# Shaping a minibinder against L-ribulose-5-phosphate 4-epimerase

The target, a bacterial L-ribulose-5-phosphate 4-epimerase: MKTPSAQRKGRAARATPPAPPSRTDLSADRRELAAFMRRLYRQRLTTTSGGNLSVRVDADSILLTASKHDKARLTAGQVCVLRLDGTNLTPGLTPSIEAGMHLAIYCRHPHVRAIVHAHPATATAFCAAREPINCRLIAEAYAVVGTPVWADYACMGSEGLAEAVAEAAGRGPCVLMANHGILTTGATLLEAFDCLEVLEIAAQTTLIVRQLGGGRPLDDDRLAELDRLMGRNRRA

The starting binder, 75 residues long: MLSEKEIEEIAEKAVKLAEKYYSDVMSKEEIEEARNELKKGLEEGLTKEDLIIGFRLVGGPEFARVLEKVFGIKA

The two are predicted to dock like this:
Amino acid sequence: MKTPSAQRKGRAARATPPAPPSRTDLSADRRELAAFMRRLYRQRLTTTSGGNLSVRVDADSILLTASKHDKARLTAGQVCVLRLDGTNLTPGLTPSIEAGMHLAIYCRHPHVRAIVHAHPATATAFCAAREPINCRLIAEAYAVVGTPVWADYACMGSEGLAEAVAEAAGRGPCVLMANHGILTTGATLLEAFDCLEVLEIAAQTTLIVRQLGGGRPLDDDRLAELDRLMGRNRRA
Amino acid sequence: MLSEKEIEEIAEKAVKLAEKYYSDVMSKEEIEEARNELKKGLEEGLTKEDLIIGFRLVGGPEFARVLEKVFGIKA
Repeated sequence: MKTPSAQRKGRAARATPPAPPSRTDLSADRRELAAFMRRLYRQRLTTTSGGNLSVRVDADSILLTASKHDKARLTAGQVCVLRLDGTNLTPGLTPSIEAGMHLAIYCRHPHVRAIVHAHPATATAFCAAREPINCRLIAEAYAVVGTPVWADYACMGSEGLAEAVAEAAGRGPCVLMANHGILTTGATLLEAFDCLEVLEIAAQTTLIVRQLGGGRPLDDDRLAELDRLMGRNRRA
Repeated sequence: MLSEKEIEEIAEKAVKLAEKYYSDVMSKEEIEEARNELKKGLEEGLTKEDLIIGFRLVGGPEFARVLEKVFGIKA
């Protein structure tokens, strides 16, 4: 159920013309993003310099983790504010070299409110092997992740990578980036983070189950039950 | 495009106003950091409006007000 605060309610305004829309102070949002970055590192889902997180804060602006900082100790002051056109409203910070990828997703997919990109070890190994992660082995993996989608390899920081990932993000919230890592999207930062964390566990489960002689994935009826529980409109 | 001299003149005006009006709430270190951010934004071609908005958004409302005075605009 969505909160009732989704609607903008105007207060009765006096005749004074409104100032141009000023964005709210983003200090709390910057602290939350930095906290999730530190959590990503502590859970060993990324490296000291790897990974980048972003959230949409309004129609034309995002927060994005800055480049060249120790992700284990990221602070709110190390979170950039960018416009979707790439304008850096925090000129003392250098945006992630992968900012273009984040911006392309937000521009193309208005419903996306958060992005998590990281290099969890097991899931990234599957991206290098070009092997599927079986999210049908465990109910939580299917419920949270669904079926991951692929983006072809392109050089990090390139327009080619941004295009490939933005196209893939239109096919699903969990993107396997060939020879690179994982990107997840969500309506909230927690949702995107949860998806990445569960995917890494699903990758570990896939590998372990193969060593045990293979598993019995949930059948289509069981998957349909999970789709209904999660509110997904899956045909048949 | 602003020259290096023009950028320095803008930054000096902003620092003087910040010291005059906000030294009780901005430390010397905070003013110097704001100066450096302002210069970088001008060098990168940020508009006057974007500079004011950026400072306001990241917890620098005093310096944003300084820039409104320096630029003669409200953003």

The binder initially lay across two parts of the target. In one, binder Lys40 and Leu46 rested against the target's loop residue Pro91, Leu46 also reached Thr87 on a target strand, and binder Asp50 met target Arg83 and Leu89. In the other, binder Leu57 and Val58 touched the target's Leu26, in a loop, and Arg30, in a helix.

Every structure, gain, loss and neutral result here was computed, not measured.

## Around the target's Pro91 loop

The first trial put glutamine in place of Glu44, which grazed target Pro91 from helix 2, and valine in place of Ala75, a terminal residue with no lasting target contact. The predicted verdict was a large gain, and this became the working design. Gln44 settled against Pro91 and hydrogen-bonded to its backbone, binder Glu37 joined it on the proline, and Val75 stayed unengaged. An amide can donate a hydrogen bond where a carboxylate cannot, a plausible explanation, though neither replacement was tested alone.

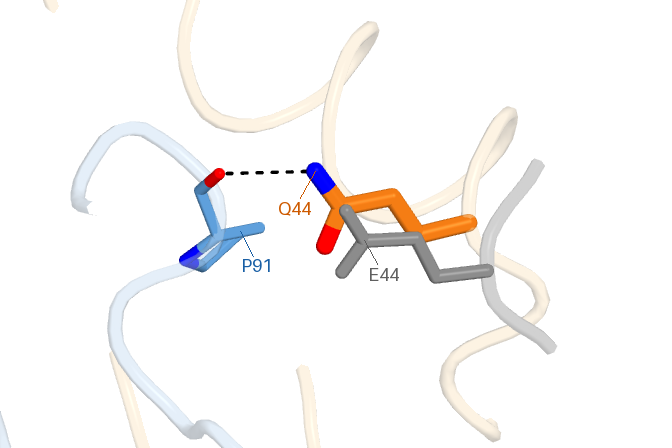
Glutamine in place of Glu44 beside target Pro91, with the old side chain gray, the new one orange and the target blue. Dashes in these pictures mark polar contacts in a single prediction; only those that persist from model to model count as bonds in the text.

Next came serine in place of Gly41, which brushed target Pro91, and isoleucine in place of Arg56, which leaned on target Thr24 from helix 3. Predicted affinity went sharply down. The binder could not be placed reliably, so there were no contacts to explain why.

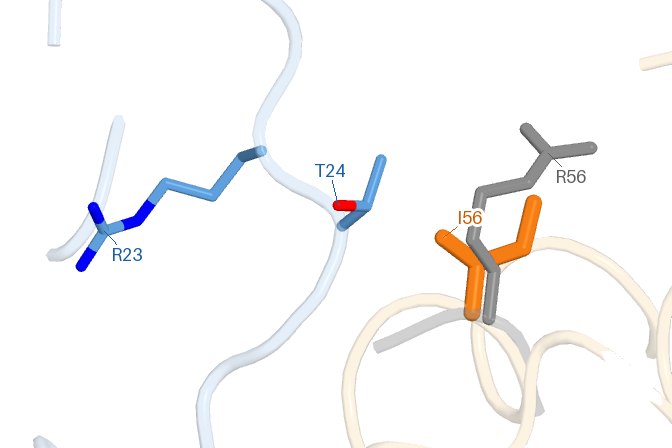
Isoleucine in place of Arg56, overlaid on the earlier pose near target Arg23 and Thr24.

The third trial combined tryptophan in place of Gln44, the hydrogen-bond partner of target Pro91, with glutamine in place of Val58, which lay against target Arg30. The computed effect on binding was strongly unfavorable. No convincing complex formed; losing either the amide at 44 or the compact nonpolar group at 58 may have been responsible.

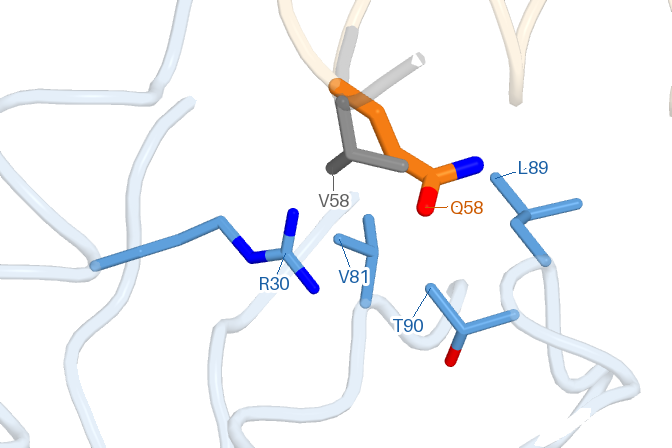
Glutamine in place of Val58, with target Arg30, Val81, Leu89 and Thr90.

Leucine in place of Glu37 was then paired with asparagine in place of Arg56. Glu37, on helix 2, had touched target Pro91 and hydrogen-bonded to the backbone of target Gly92, while Arg56 had met target Thr24. The modelled verdict was a large loss. The binder shifted, leaving Leu37 just skimming Pro91 and Gly92, and Asn56 skimming target Ser22 and Arg23. Leucine's inability to keep the hydrogen bond and asparagine's shorter reach could both have mattered.

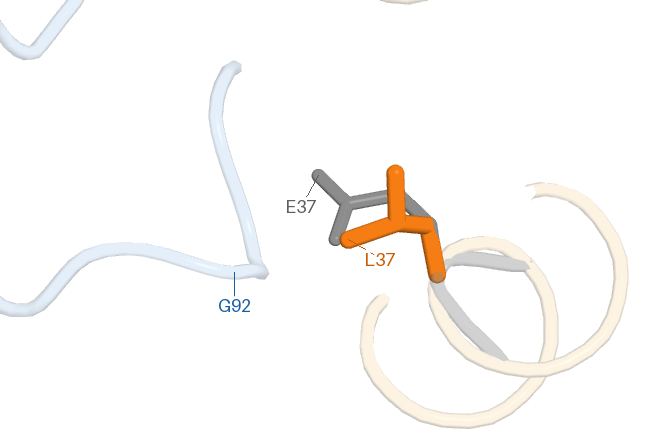
Leucine in place of Glu37 near target Gly92, with the old binder overlaid on the new pose.

The fifth trial put tyrosine in place of that same Glu37 and leucine in place of Gly54, a helix 3 residue in faint contact with target Leu89. Expected affinity dropped steeply. No dependable pose emerged, perhaps because the larger side chains crowded the target loop.

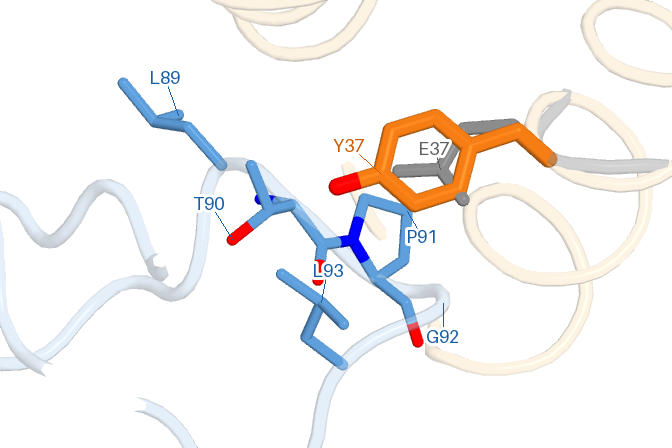
Tyrosine in place of Glu37, overlaid on the earlier pose beside target Leu89 through Leu93.

## Between target Pro91, Leu89 and Arg83

Leucine in place of Lys40, which rested on target Pro91 from helix 2, came with leucine in place of Ile53, which grazed target Arg83 and Leu89 from helix 3. The predicted effect was favorable for binding, and both entered the working design. Leu40 kept the proline contact, and Leu53 sat against Leu89. Both are nonpolar pairings, but this trial alone could not divide the credit.

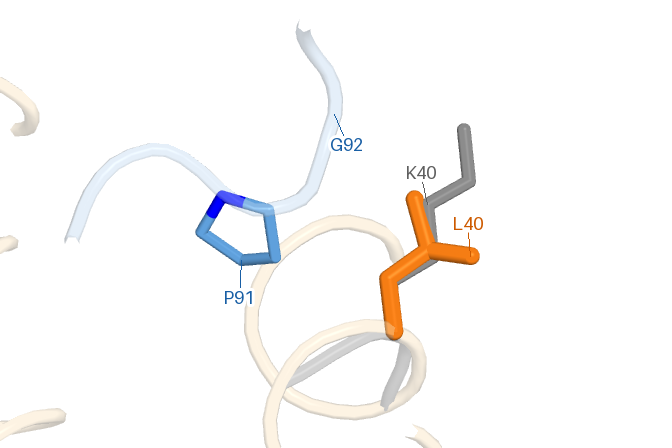
Leucine in place of Lys40 near target Pro91 and Gly92, with the old binder overlaid on the new pose.

The seventh trial put valine in place of Leu46, which reached target Pro91 from the loop between helices 2 and 3. The computed verdict was a heavy loss. Val46 left the proline and only brushed target Asn88, although binder Asp50 picked up target Thr87. Valine is also hydrophobic, so the likely problem was its shorter reach.

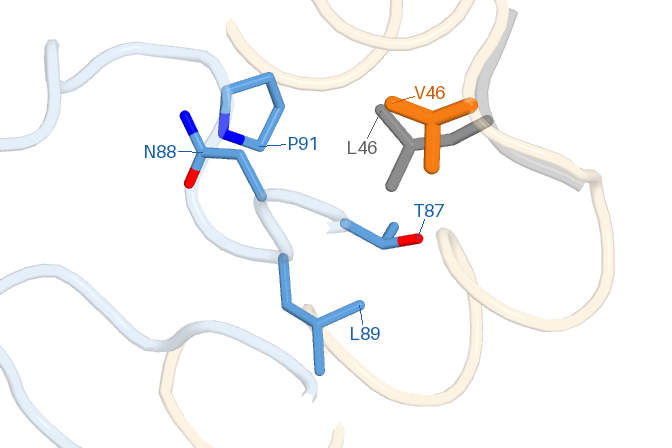
Valine in place of Leu46, with target Thr87, Asn88, Leu89 and Pro91.

Isoleucine in place of Leu53, the neighbor of target Leu89, then restored the original residue. Predicted affinity was essentially flat, and the working design kept Leu53. Ile53 again made only glancing contact with target Arg83 and Leu89. Since that mattered so little, Leu40 had probably supplied most of the sixth trial's gain, its nonpolar side chain suiting the proline ring better than charged lysine.

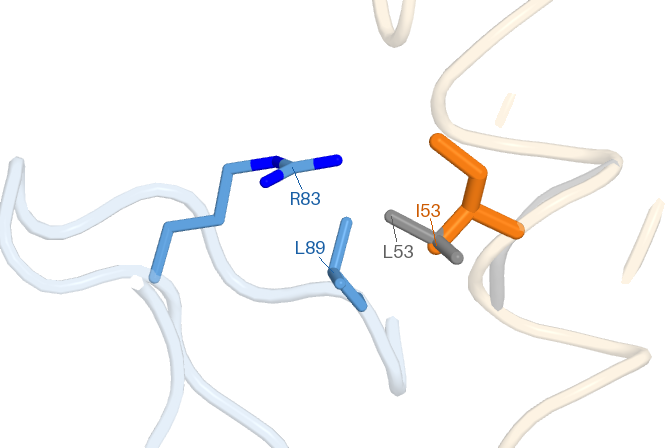
Isoleucine in place of Leu53 near target Arg83 and Leu89, with the old binder overlaid on the new pose.

## Along helix 3 and its neighbors

The ninth trial put tyrosine in place of Asp50, which formed a salt bridge with target Arg83 and touched Leu89, and alanine in place of Val58, the partner of target Arg30. The modelled effect on binding was very unfavorable. In a shifted pose, Tyr50 lay against target Arg83, Thr87 and Leu89 and hydrogen-bonded to Asp85. Ala58 made a backbone hydrogen bond to Arg30, and binder Leu53 reached Arg83. These additions apparently could not repay the loss of the salt bridge, the valine's packing, or both.

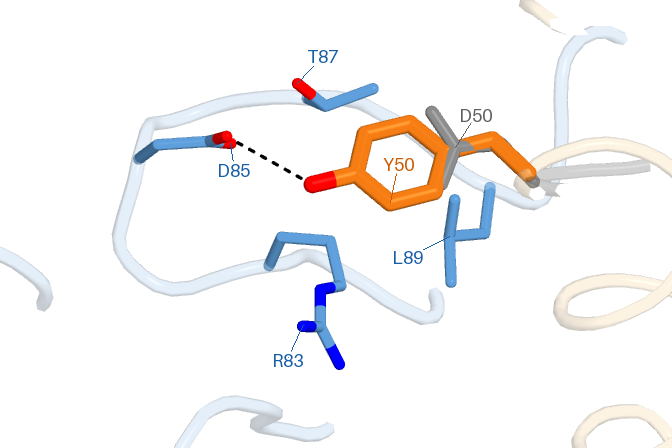
Tyrosine in place of Asp50, with target Arg83, Asp85, Thr87 and Leu89.

Next was glutamate in place of Leu57, which nestled against target Leu26 and shared a backbone-to-backbone hydrogen bond with it. The predicted verdict was a large loss. The binder found no trustworthy placement, plausibly because burying a charge beside leucine is costly.

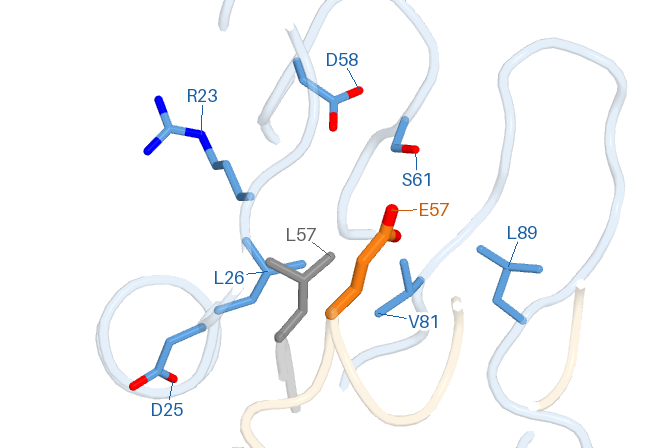
Glutamate in place of Leu57, with target residues including Asp25, Leu26, Asp58 and Val81.

The eleventh trial joined valine in place of Leu46, on target Pro91, with serine in place of Asp50, on target Arg83 and Leu89. Computed affinity fell a long way. No credible pose remained to inspect. Serine cannot form a salt bridge, but Val46 had been damaging alone, so the serine's share was unclear.

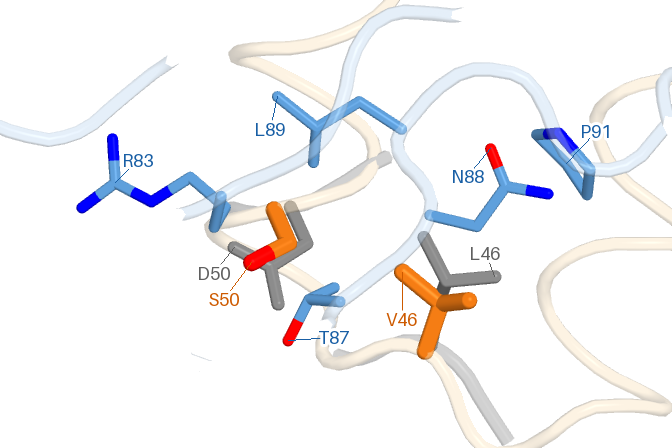
Serine in place of Asp50 and valine in place of Leu46, with target Arg83, Thr87, Asn88, Leu89 and Pro91.

Glutamine in place of Leu57, the partner of target Leu26, followed, along with aspartate in place of Glu62, a helix 4 residue without steady target contact. The predicted effect was unfavorable for binding, though less severely than with Glu57. The binder moved; Gln57 kept both Leu26 interactions and added a hydrogen bond to the backbone of target Arg23, while Asp62 stayed unengaged. Both trials at 57 fit a preference for a nonpolar side chain, although Asp62 may have contributed here.

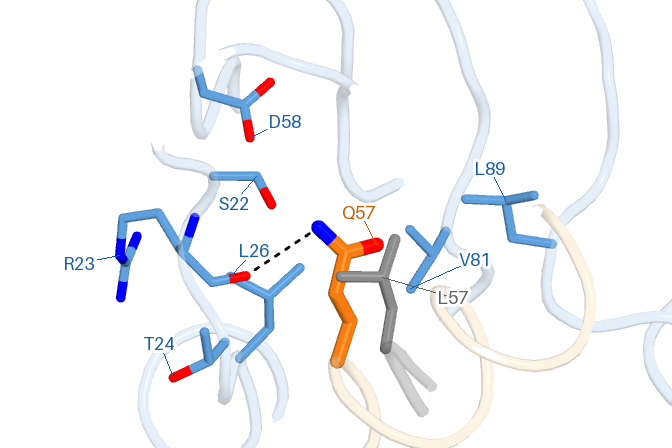
Glutamine in place of Leu57, with target residues including Ser22, Arg23, Thr24 and Leu26.

## Helix 4 and the face of helix 2

The thirteenth trial put lysine in place of Pro61, which sat in helix 4 with no persistent target contact. The computed verdict was a gain, and Lys61 joined the working design. It made no steady contact either, so the interface did not explain the result. Removing proline's backbone constraint may have helped the helix.

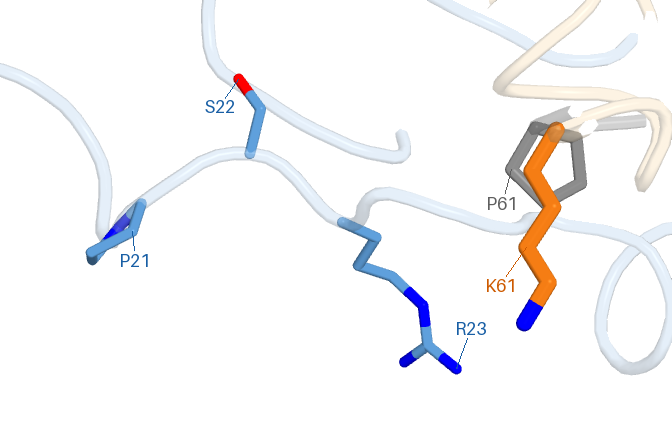
Lysine in place of Pro61, with target Pro21, Ser22 and Arg23.

Then came tryptophan in place of Leu40 and glutamate in place of Gln44. Both old residues had pressed on target Pro91, with Gln44 also bonding to its backbone. Expected affinity went far down. Trp40 covered target Pro91 and Gly92, but Glu44 scarcely met the proline and binder Glu37 lost its packing there. The missing hydrogen bond, the indole's bulk or both could have been the cause.

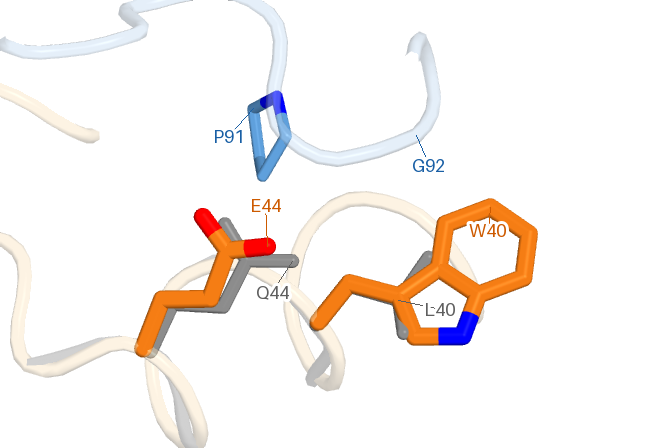
Tryptophan in place of Leu40 and glutamate in place of Gln44, with target Pro91 and Gly92.

The fifteenth trial put alanine in place of Leu40, which lay on target Pro91, and tryptophan in place of Gly41, which grazed it. The modelled effect on binding was strongly unfavorable, and no reliable pose was found. Alanine may have given up packing, while tryptophan may have lacked room.

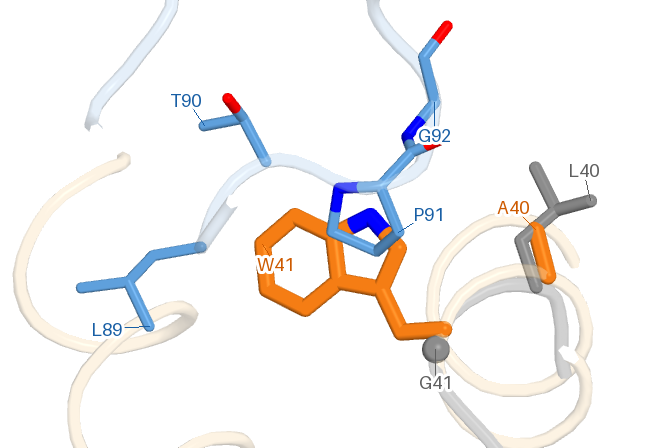
Tryptophan in place of Gly41 and alanine in place of Leu40, overlaid on the earlier pose beside target Leu89 through Gly92.

## The whole interface

The best design came from the thirteenth trial. It carried Leu40, Gln44, Leu53, Lys61 and Val75, had a confidently modelled interface, and was predicted to be far better than the start.

Its sequence: MLSEKEIEEIAEKAVKLAEKYYSDVMSKEEIEEARNELKLGLEQGLTKEDLILGFRLVGGKEFARVLEKVFGIKV

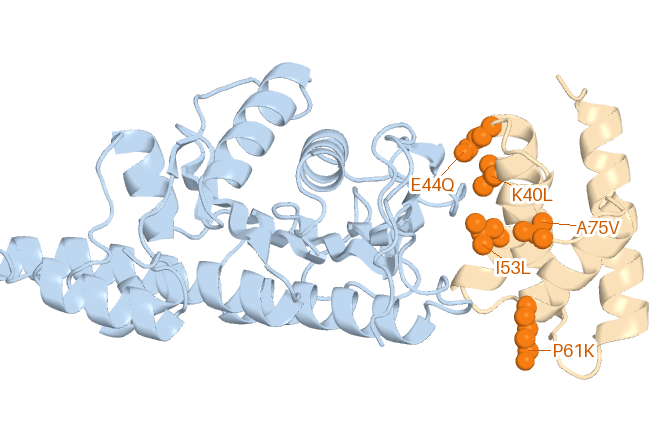
The final complex, with the target pale blue, the binder pale orange and side chains that differ from the start as orange spheres.

The predictions favored a binder that surrounds target Pro91, with leucines at 40 and 46 for packing, a glutamine at 44 to bond to the proline's backbone, and Glu37 to bond to that of target Gly92. On helix 3, they favored Asp50 opposite target Arg83, nonpolar Leu57 against target Leu26 and Val58 against target Arg30. Binder position 53 accepted leucine or isoleucine, and 61 did better with lysine than proline.

The clearest things to avoid were a shorter side chain at binder position 46 and a negative charge at 57. Paired replacements also cautioned, less decisively, against enlarging the binder's Gly41 or Gly54, replacing its Arg56, or putting tryptophan at 40 or 44. Extra contacts did not improve predicted binding when they came at the expense of the salt bridge or the hydrogen bonds to the Pro91 loop.